Refining a nanobody against a DUF2591 protein

The surface covered by the nanobody in this study was a stretch of beta strands and adjoining loops on a DUF2591 domain-containing protein from Paraburkholderia fungorum. It presented a mixture of aromatic, aliphatic and charged side chains. All structures and effects described here were predicted, and none rests on a binding measurement.

The target, possibly one domain of a longer protein: MDAFIDCLIYLDVPAAEMTTVHVSPNETLEIQVGVGLKVAAVYKTLDGWIADPDCAYWYGREGDTRYIWASAEPGGLLFCGRVESSLWSGWLTVLCARLSLVLGREVHDAEM

The starting nanobody (VHH, 119 residues): QVQLVESGGGLVQAGGSLRLSCGASGTGVSIVYLGWYRQASGKQRELVASITSSGRTFYADSVKGRFTISRDNAKNTVYLQMNSLKPEDTAVYYCKALVLSGGKTPFYWGQGTQVTVSS

Co-folded model of the target and the binder:
Amino acid sequence: MDAFIDCLIYLDVPAAEMTTVHVSPNETLEIQVGVGLKVAAVYKTLDGWIADPDCAYWYGREGDTRYIWASAEPGGLLFCGRVESSLWSGWLTVLCARLSLVLGREVHDAEM
Amino acid sequence: QVQLVESGGGLVQAGGSLRLSCGASGTGVSIVYLGWYRQASGKQRELVASITSSGRTFYADSVKGRFTISRDNAKNTVYLQMNSLKPEDTAVYYCKALVLSGGKTPFYWGQGTQVTVSS
Repeated sequence: MDAFIDCLIYLDVPAAEMTTVHVSPNETLEIQVGVGLKVAAVYKTLDGWIADPDCAYWYGREGDTRYIWASAEPGGLLFCGRVESSLWSGWLTVLCARLSLVLGREVHDAEM
Repeated sequence: QVQLVESGGGLVQAGGSLRLSCGASGTGVSIVYLGWYRQASGKQRELVASITSSGRTFYADSVKGRFTISRDNAKNTVYLQMNSLKPEDTAVYYCKALVLSGGKTPFYWGQGTQVTVSS
């Protein structure tokens, strides 16, 4: 039986990288802009995504049987939830791979 | 070495108030996330309220409008102000925190503090 676990991870994408900068019409500046926009785009691609004006959610919200949420914190991206162990493992793997791809660098657990 | 110190539980009459505290000890530590959970006798533990280092908060529907979570960064302490308490709020309350220390972010549980609301 796949057990539900309390999920918590902190990824090394600091808030300074998340700040959106006004993009010049010149294509040479778009790469430097909107790490937060790139992160938000990745969020929408992950299974369970829920559109919410206040927070990023997957599968449910706090209090539901199954949920994941994200918050941009000064030192990184915080993901917290409660889902089945296998779901968390797969979901997190995809999250990290897609973030790494759009950011052009490996994204790691900030604790590591 | 990080330790979480909980306090503020006790016995109170319905309609009363209590303020729970959970502080992280240690040099160079900061709370990234802290959630207050409660467990009533014979029931599963449930999340009551949480707060992040950016100030994002969550409240369970059963406590919205009655409980307020807040943080004091200078003291590395998170508070849960519980107003308009009901007998159904009776439980052991635990804090769970993700604490940044020495470049690492392990999580910790508090020991729990009993809150009893009499009618």

Residues are numbered sequentially along each chain, without an antibody numbering scheme. A script chose the substitutions, all in the nanobody. Each design was built on, and compared with, the best one so far, called the reference. Initially this was the starting nanobody, which could not be placed reliably on the target.

The first design combined Y33D in CDR1 with R56G and F58G in CDR2, three residues without assignable partners. Predicted binding came out weaker than for the reference, and the design was dropped. Its placement was also uncertain. Removing three large side chains may have left less surface for binding, but their effects could not be separated.

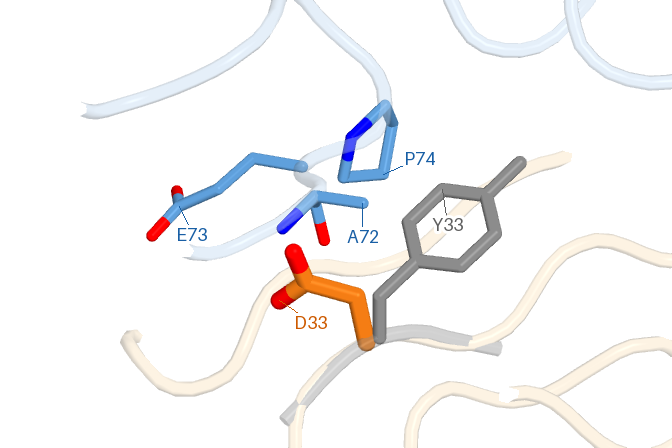
Y33D near target A72, E73 and P74, with the old binder overlaid on the new pose; in the close-ups, old side chains are gray, new ones orange and target residues blue. Each close-up shows one of several predicted models, with close polar atoms joined by dashes; a bond that most other predictions lack is treated as absent in the text.

V32Y in CDR1 and L98Y in CDR3 exchanged two aliphatic residues, their partners unknown, for aromatic ones. In the modelling, the pair appeared to compromise binding, so the reference stayed. No dependable pose emerged to explain why.

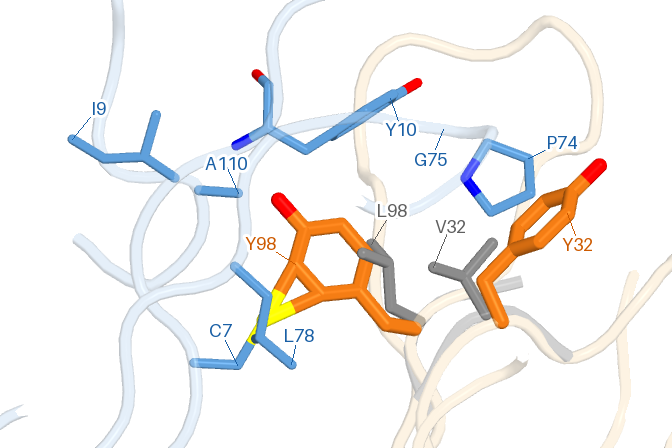
V32Y and L98Y near target I9, Y10 and L78, with the old binder overlaid on the new pose.

T52S removed a methyl group from a CDR2 residue whose contacts were likewise undetermined. The prediction was that it probably impaired binding, and it was not kept. The pose remained unsettled, but since serine retains the hydroxyl, the methyl may have mattered.

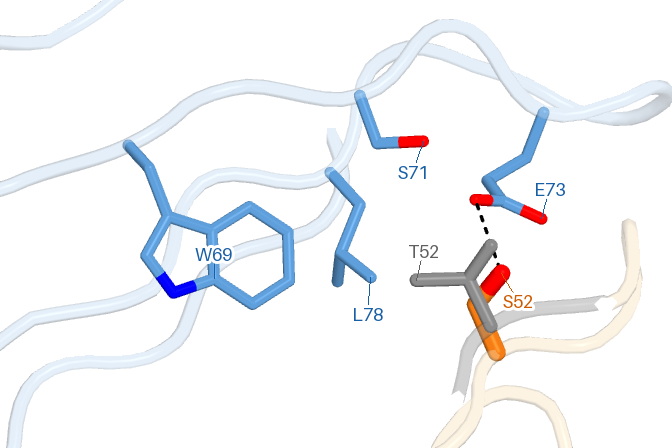
T52S with target W69, S71, E73 and L78.

T52I replaced the hydroxyl of that threonine with hydrocarbon, while L98V shortened the CDR3 leucine; neither original residue had known partners. With both applied, contact with the target was expected to weaken, and they were discarded. The model was again too uncertain to implicate either one.

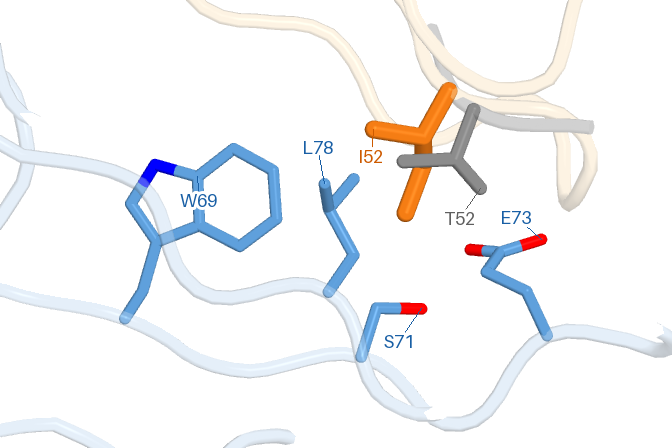
T52I with target W69, S71, E73 and L78.

Next came V32I in CDR1 and S50N in CDR2, each slightly enlarging a residue with no assignable contacts. Computed binding came out stronger than for the reference, and this design took its place. The nanobody now had a credible pose, in which I32 rested against target Y10 and N50 formed a hydrogen bond with target E62. Either the longer hydrocarbon or the new amide could have helped settle it.

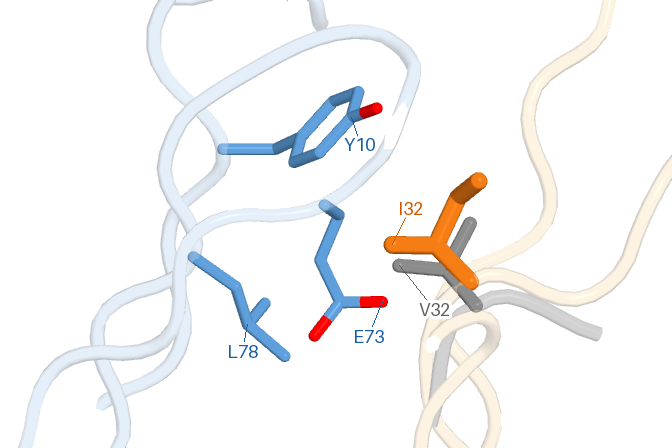
V32I with target Y10, E73 and L78.

I32L, Y33K and S54N were then made together. In the reference, I32 met target Y10, Y33 lay against target L8, W69, L78 and C80, and S54 in CDR2 hydrogen-bonded to target E73 through backbone and side chain. The trio appeared to compromise predicted binding severely and was rejected. The pose became unreliable. Putting a charged lysine on a hydrophobic patch was a plausible cause, though it was not tested alone.

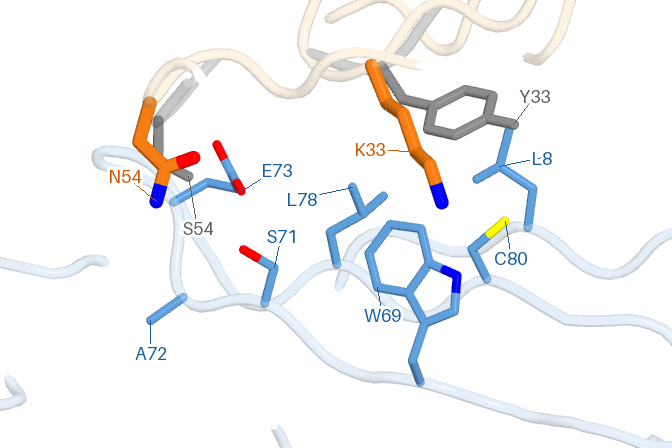
Y33K and S54N overlaid on the earlier pose, near target L8, W69, E73 and L78.

Another design joined R56V in CDR2 to K96L and L100W in CDR3. R56 had formed a salt bridge with target E62 and leaned on target W69, K96 had grazed target D6 and L8, and L100 had no consistent partner. By prediction, the combination probably impaired binding greatly, and it was set aside. No clear pose survived. Losing two positive charges near acidic residues may have contributed, as may the added tryptophan's bulk.

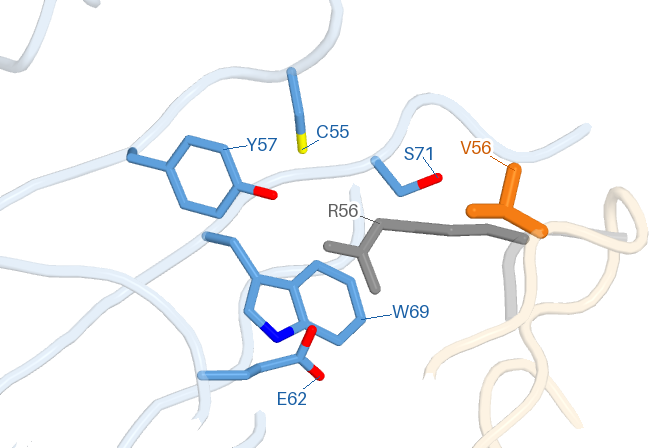
R56V overlaid on the earlier pose, near target Y57, E62 and W69.

L98T altered only the CDR3 leucine that sat against target L8 and Y10. When it was applied, modelled contact with the target weakened sharply, so leucine was retained. The variant could not be positioned with confidence. Shorter and more polar, threonine presumably could not cover these hydrophobic neighbours. The earlier designs containing tyrosine or valine here were consistent with a preference for leucine's shape, although both had other substitutions.

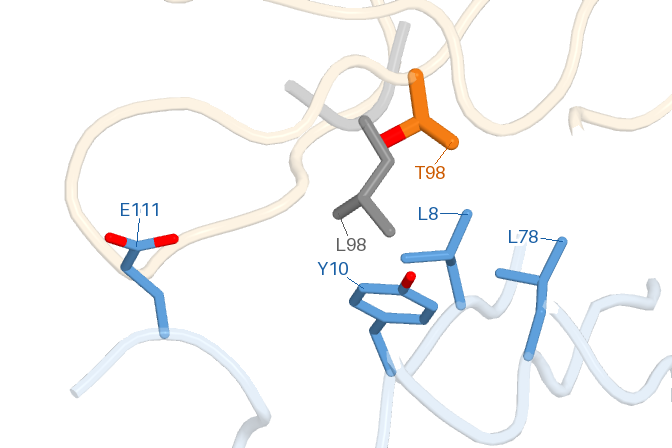
L98T with target L8, Y10, L78 and E111.

F107Y added a hydroxyl to a CDR3 ring that only brushed target L8 and E111. Predicted binding came out about equal to that of the reference, which remained in place. Y107 made no lasting contact, suggesting that the hydroxyl found no partner and that little had been there to lose.

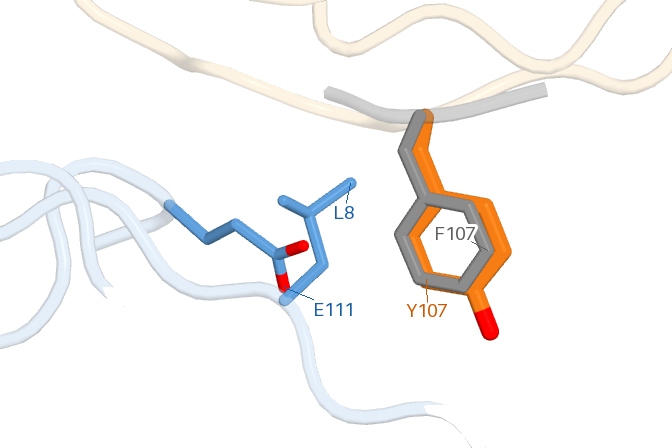
F107Y with target L8 and E111.

F58Q put an amide in place of the CDR2 ring lying against target E62. In the calculations it appeared to boost binding, and the design became the reference. Q58 still touched E62, but also lay against target Y67 and hydrogen-bonded to Y67 and W69, which phenylalanine's side chain could not do. These bonds were a likely source of the gain, although the wider interface shifted too. Nanobody framework residue Y37 reached target D6, and S54 and R56 gained hydrogen bonds to target S71 and Y57, respectively. Meanwhile Y33 lost touch with target W69, and N50 gave up its bond to target E62.

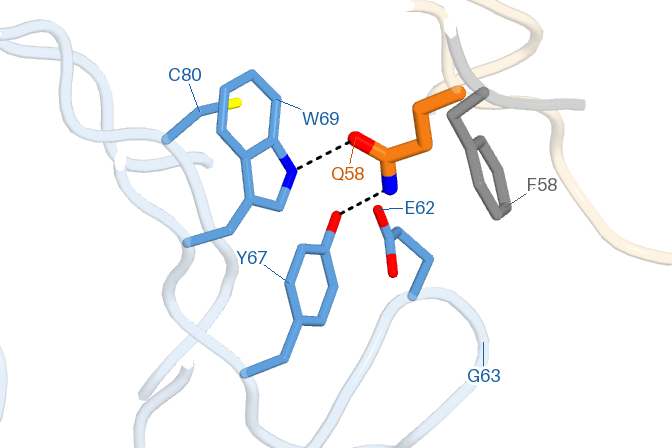
F58Q with target E62, Y67 and W69.

Y33R, S54T and G103N spanned all three CDRs. Y33 had rested on target L8 and L78, S54 had hydrogen-bonded to target S71 and E73, and G103 had no regular contact. According to the model, the set probably impaired binding heavily, and it went no further. The pose was no longer trustworthy. Like the design containing Y33K, this one put a charge beside target leucines and enlarged residue 54, so the two explanations remained entangled.

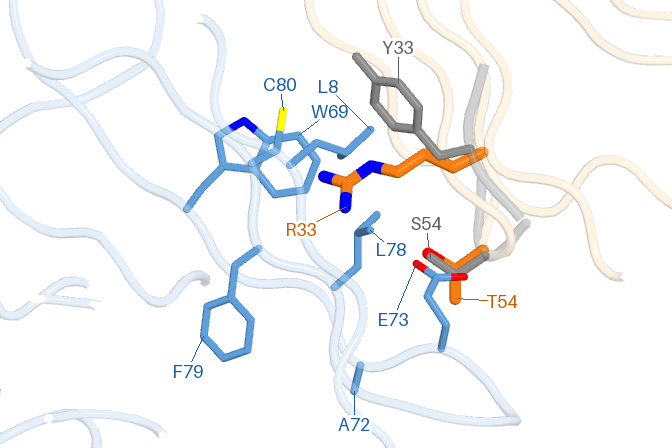
Y33R and S54T overlaid on the earlier pose, near target L8, E73 and L78.

L34M changed a CDR1 residue that made no sustained contact with the target. With it, contact between the proteins was predicted to weaken greatly, and the reference stood. The pose became uncertain, a result that direct contacts did not explain. This position usually points into a nanobody's core, so methionine may have disturbed the support beneath CDR1.

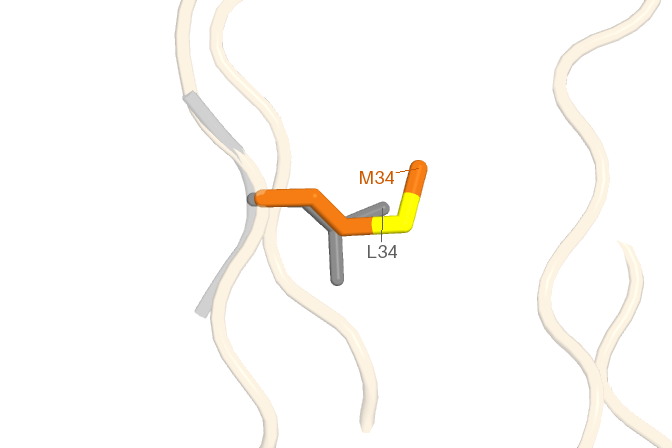
L34M, with no target residue near enough to be drawn.

S54G removed the side chain of the serine that hydrogen-bonded to target S71 and E73, the latter also through its backbone. Modelled binding came out weaker than for the reference, and serine stayed. G54 merely skimmed E73, with the hydrogen bonds gone. The hydroxyl therefore seemed useful, and the earlier designs containing asparagine or threonine gave no sign that a larger polar group could stand in for it.

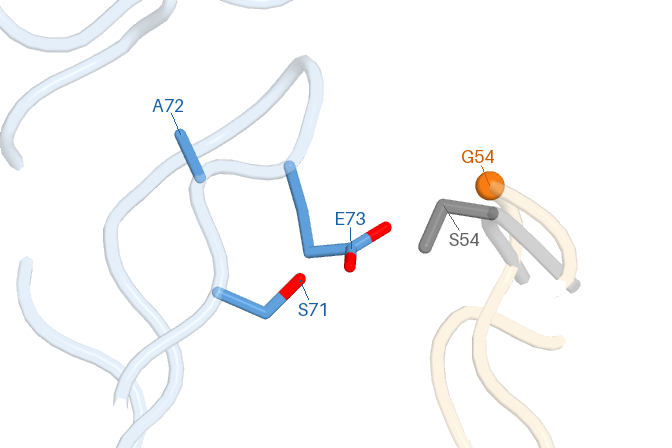
S54G with target S71, A72 and E73.

T57I in CDR2 was combined with V99I and F107W in CDR3. Of the old residues, only F107 had a steady partner, by now lying against target L8. Together the substitutions appeared to boost predicted binding, and all were carried forward. W107 spread across target L8, L78 and E111, while neither isoleucine engaged the target consistently. The broader ring, offering surface that tyrosine's hydroxyl had not, was the most visible explanation, but indirect help from the isoleucines could not be excluded.

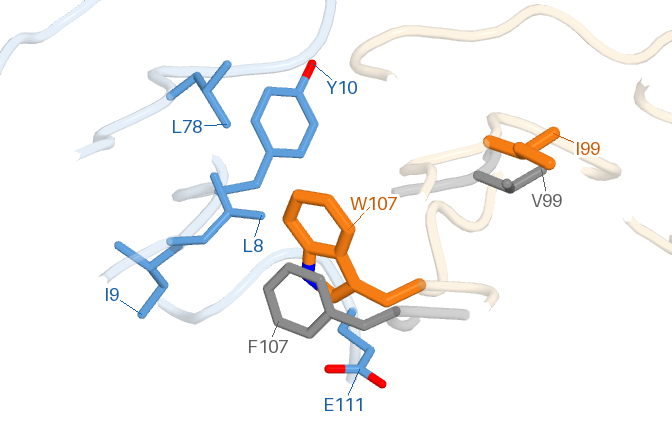
F107W and V99I near target L8, Y10, L78 and E111.

T105Y replaced a CDR3 threonine that touched target Y10 and hydrogen-bonded to the backbone of target A110. The computation indicated that it probably improved binding, making this the new reference. Y105 lost the hydrogen bond but lay against target Y10, G75 and A110. The wider coverage of an aromatic ring apparently outweighed the polar interaction it displaced.

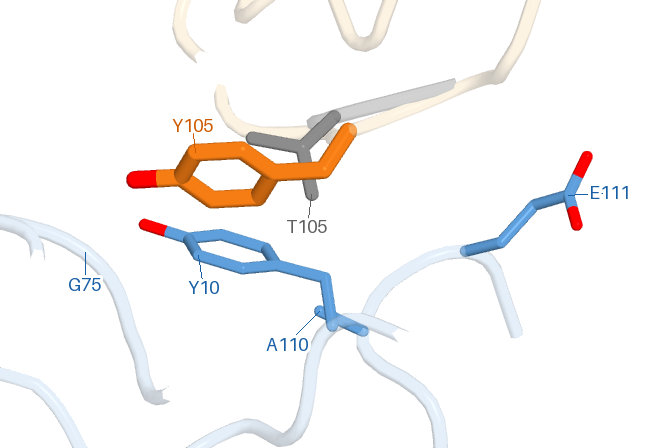
T105Y with target Y10, G75, A110 and E111.

K96E reversed the charge of a CDR3 residue that now rested against target L8. Once it was applied, contact with the target was expected to weaken drastically, and it was not adopted. E96 scarcely reached L8. Elsewhere, nanobody Q44 lost a hydrogen bond to target R82, and W107 came away from target E111. Glutamate offers less hydrocarbon than lysine and may also have been repelled by this acidic surface, which includes target D6.

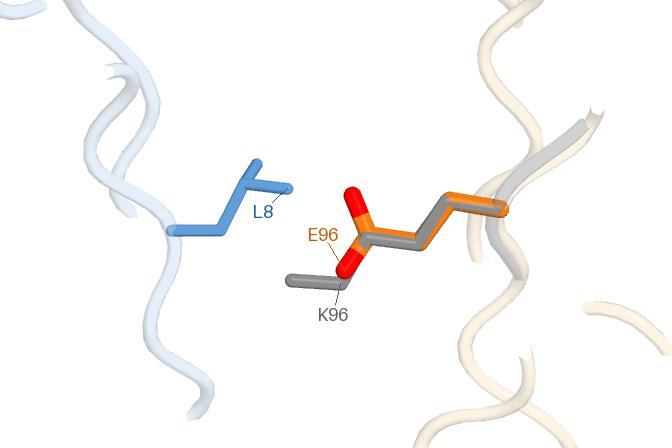
K96E with target L8.

T52G stripped the side chain from the CDR2 threonine, which in the reference lay against target W69 and hydrogen-bonded to target E73. Predicted binding came out far weaker, and threonine was kept. The nanobody no longer had a well-defined placement. Threonine seemed to do two jobs, with its methyl against the ring and its hydroxyl toward the carboxylate. Glycine could do neither, while the serine and isoleucine tried earlier each offered only half of that chemistry.

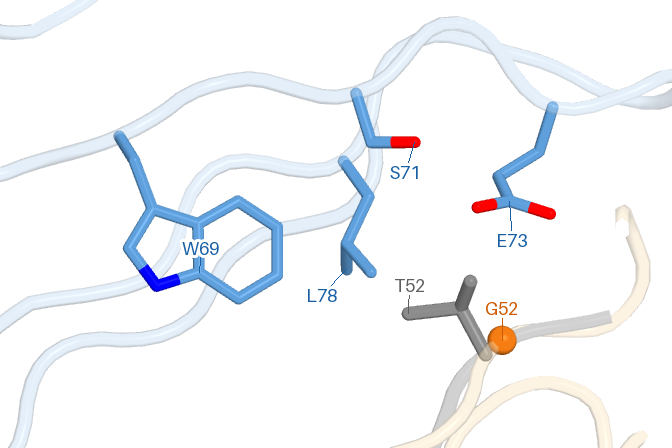
T52G with target W69, S71, E73 and L78.

S53Y in CDR2 was paired with P106A in CDR3. S53 had hydrogen-bonded to target E73 through backbone and side chain, whereas P106 only grazed target E111. In the modelling, the pair appeared to boost binding and became the reference. Y53 traded those bonds for contact with target P74, and A106 still only grazed E111, but neighbouring W107 gained a backbone hydrogen bond to it. The bonds from nanobody Q44 to target R82 and from S54 to target S71 disappeared, as did the contact of Y105 with target G75. Aromatic rings sit well against proline, and alanine may have freed the CDR3 backbone, so either substitution could have been responsible.

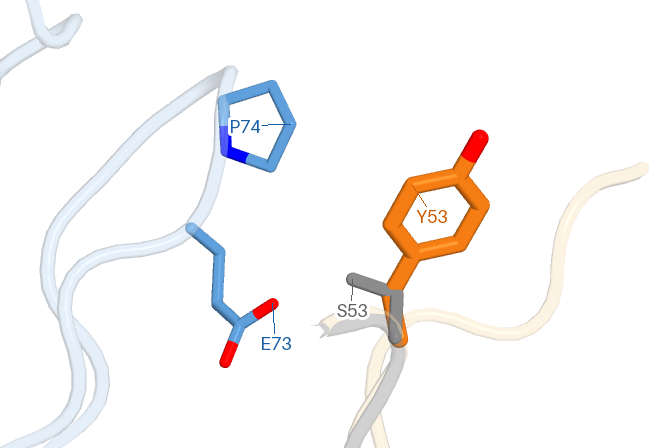
S53Y with target E73 and P74.

That design was the best overall, with a confidently modelled interface and far stronger predicted binding than the start. It carried V32I, S50N, S53Y, T57I, F58Q, V99I, T105Y, P106A and F107W.

The final sequence: QVQLVESGGGLVQAGGSLRLSCGASGTGVSIIYLGWYRQASGKQRELVANITYSGRIQYADSVKGRFTISRDNAKNTVYLQMNSLKPEDTAVYYCKALILSGGKYAWYWGQGTQVTVSS

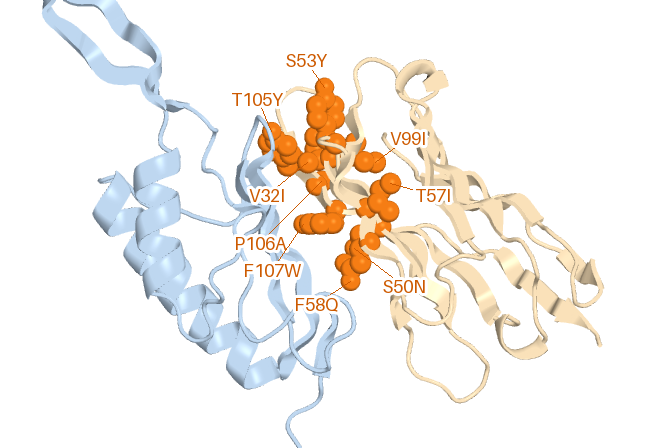
The whole final complex, with the target pale blue, the nanobody pale orange and side chains that differ from the start as orange spheres.

For this target, the predictions favored broad hydrophobic coverage of L8, Y10 and L78. The nanobody supplied it through aliphatic I32 and L98, aromatic Y33, Y105 and W107, and the long side chain of K96. Of these, L98, K96 and Y105 had the clearest support, from single substitutions. At the edges, nanobody Y53 met target P74 and Y37 met target D6.

Around target E62, Y67, W69 and E73, the predictions favored hydrogen-bonding side chains from CDR2: threonine at 52 and serine at 54 facing E73, and glutamine at 58 reaching Y67 and W69. Arginine at 56 paired with target E62 and also engaged Y57 and W69, though it was never varied alone.

The predictions disfavored glycine at nanobody positions 52 and 54, serine at 52, a negative charge at 96, a short polar residue at 98 and methionine at 34, even though that position lay outside the interface. Charged residues at 33 also looked unwise, with the caveat that they were only tried alongside other substitutions.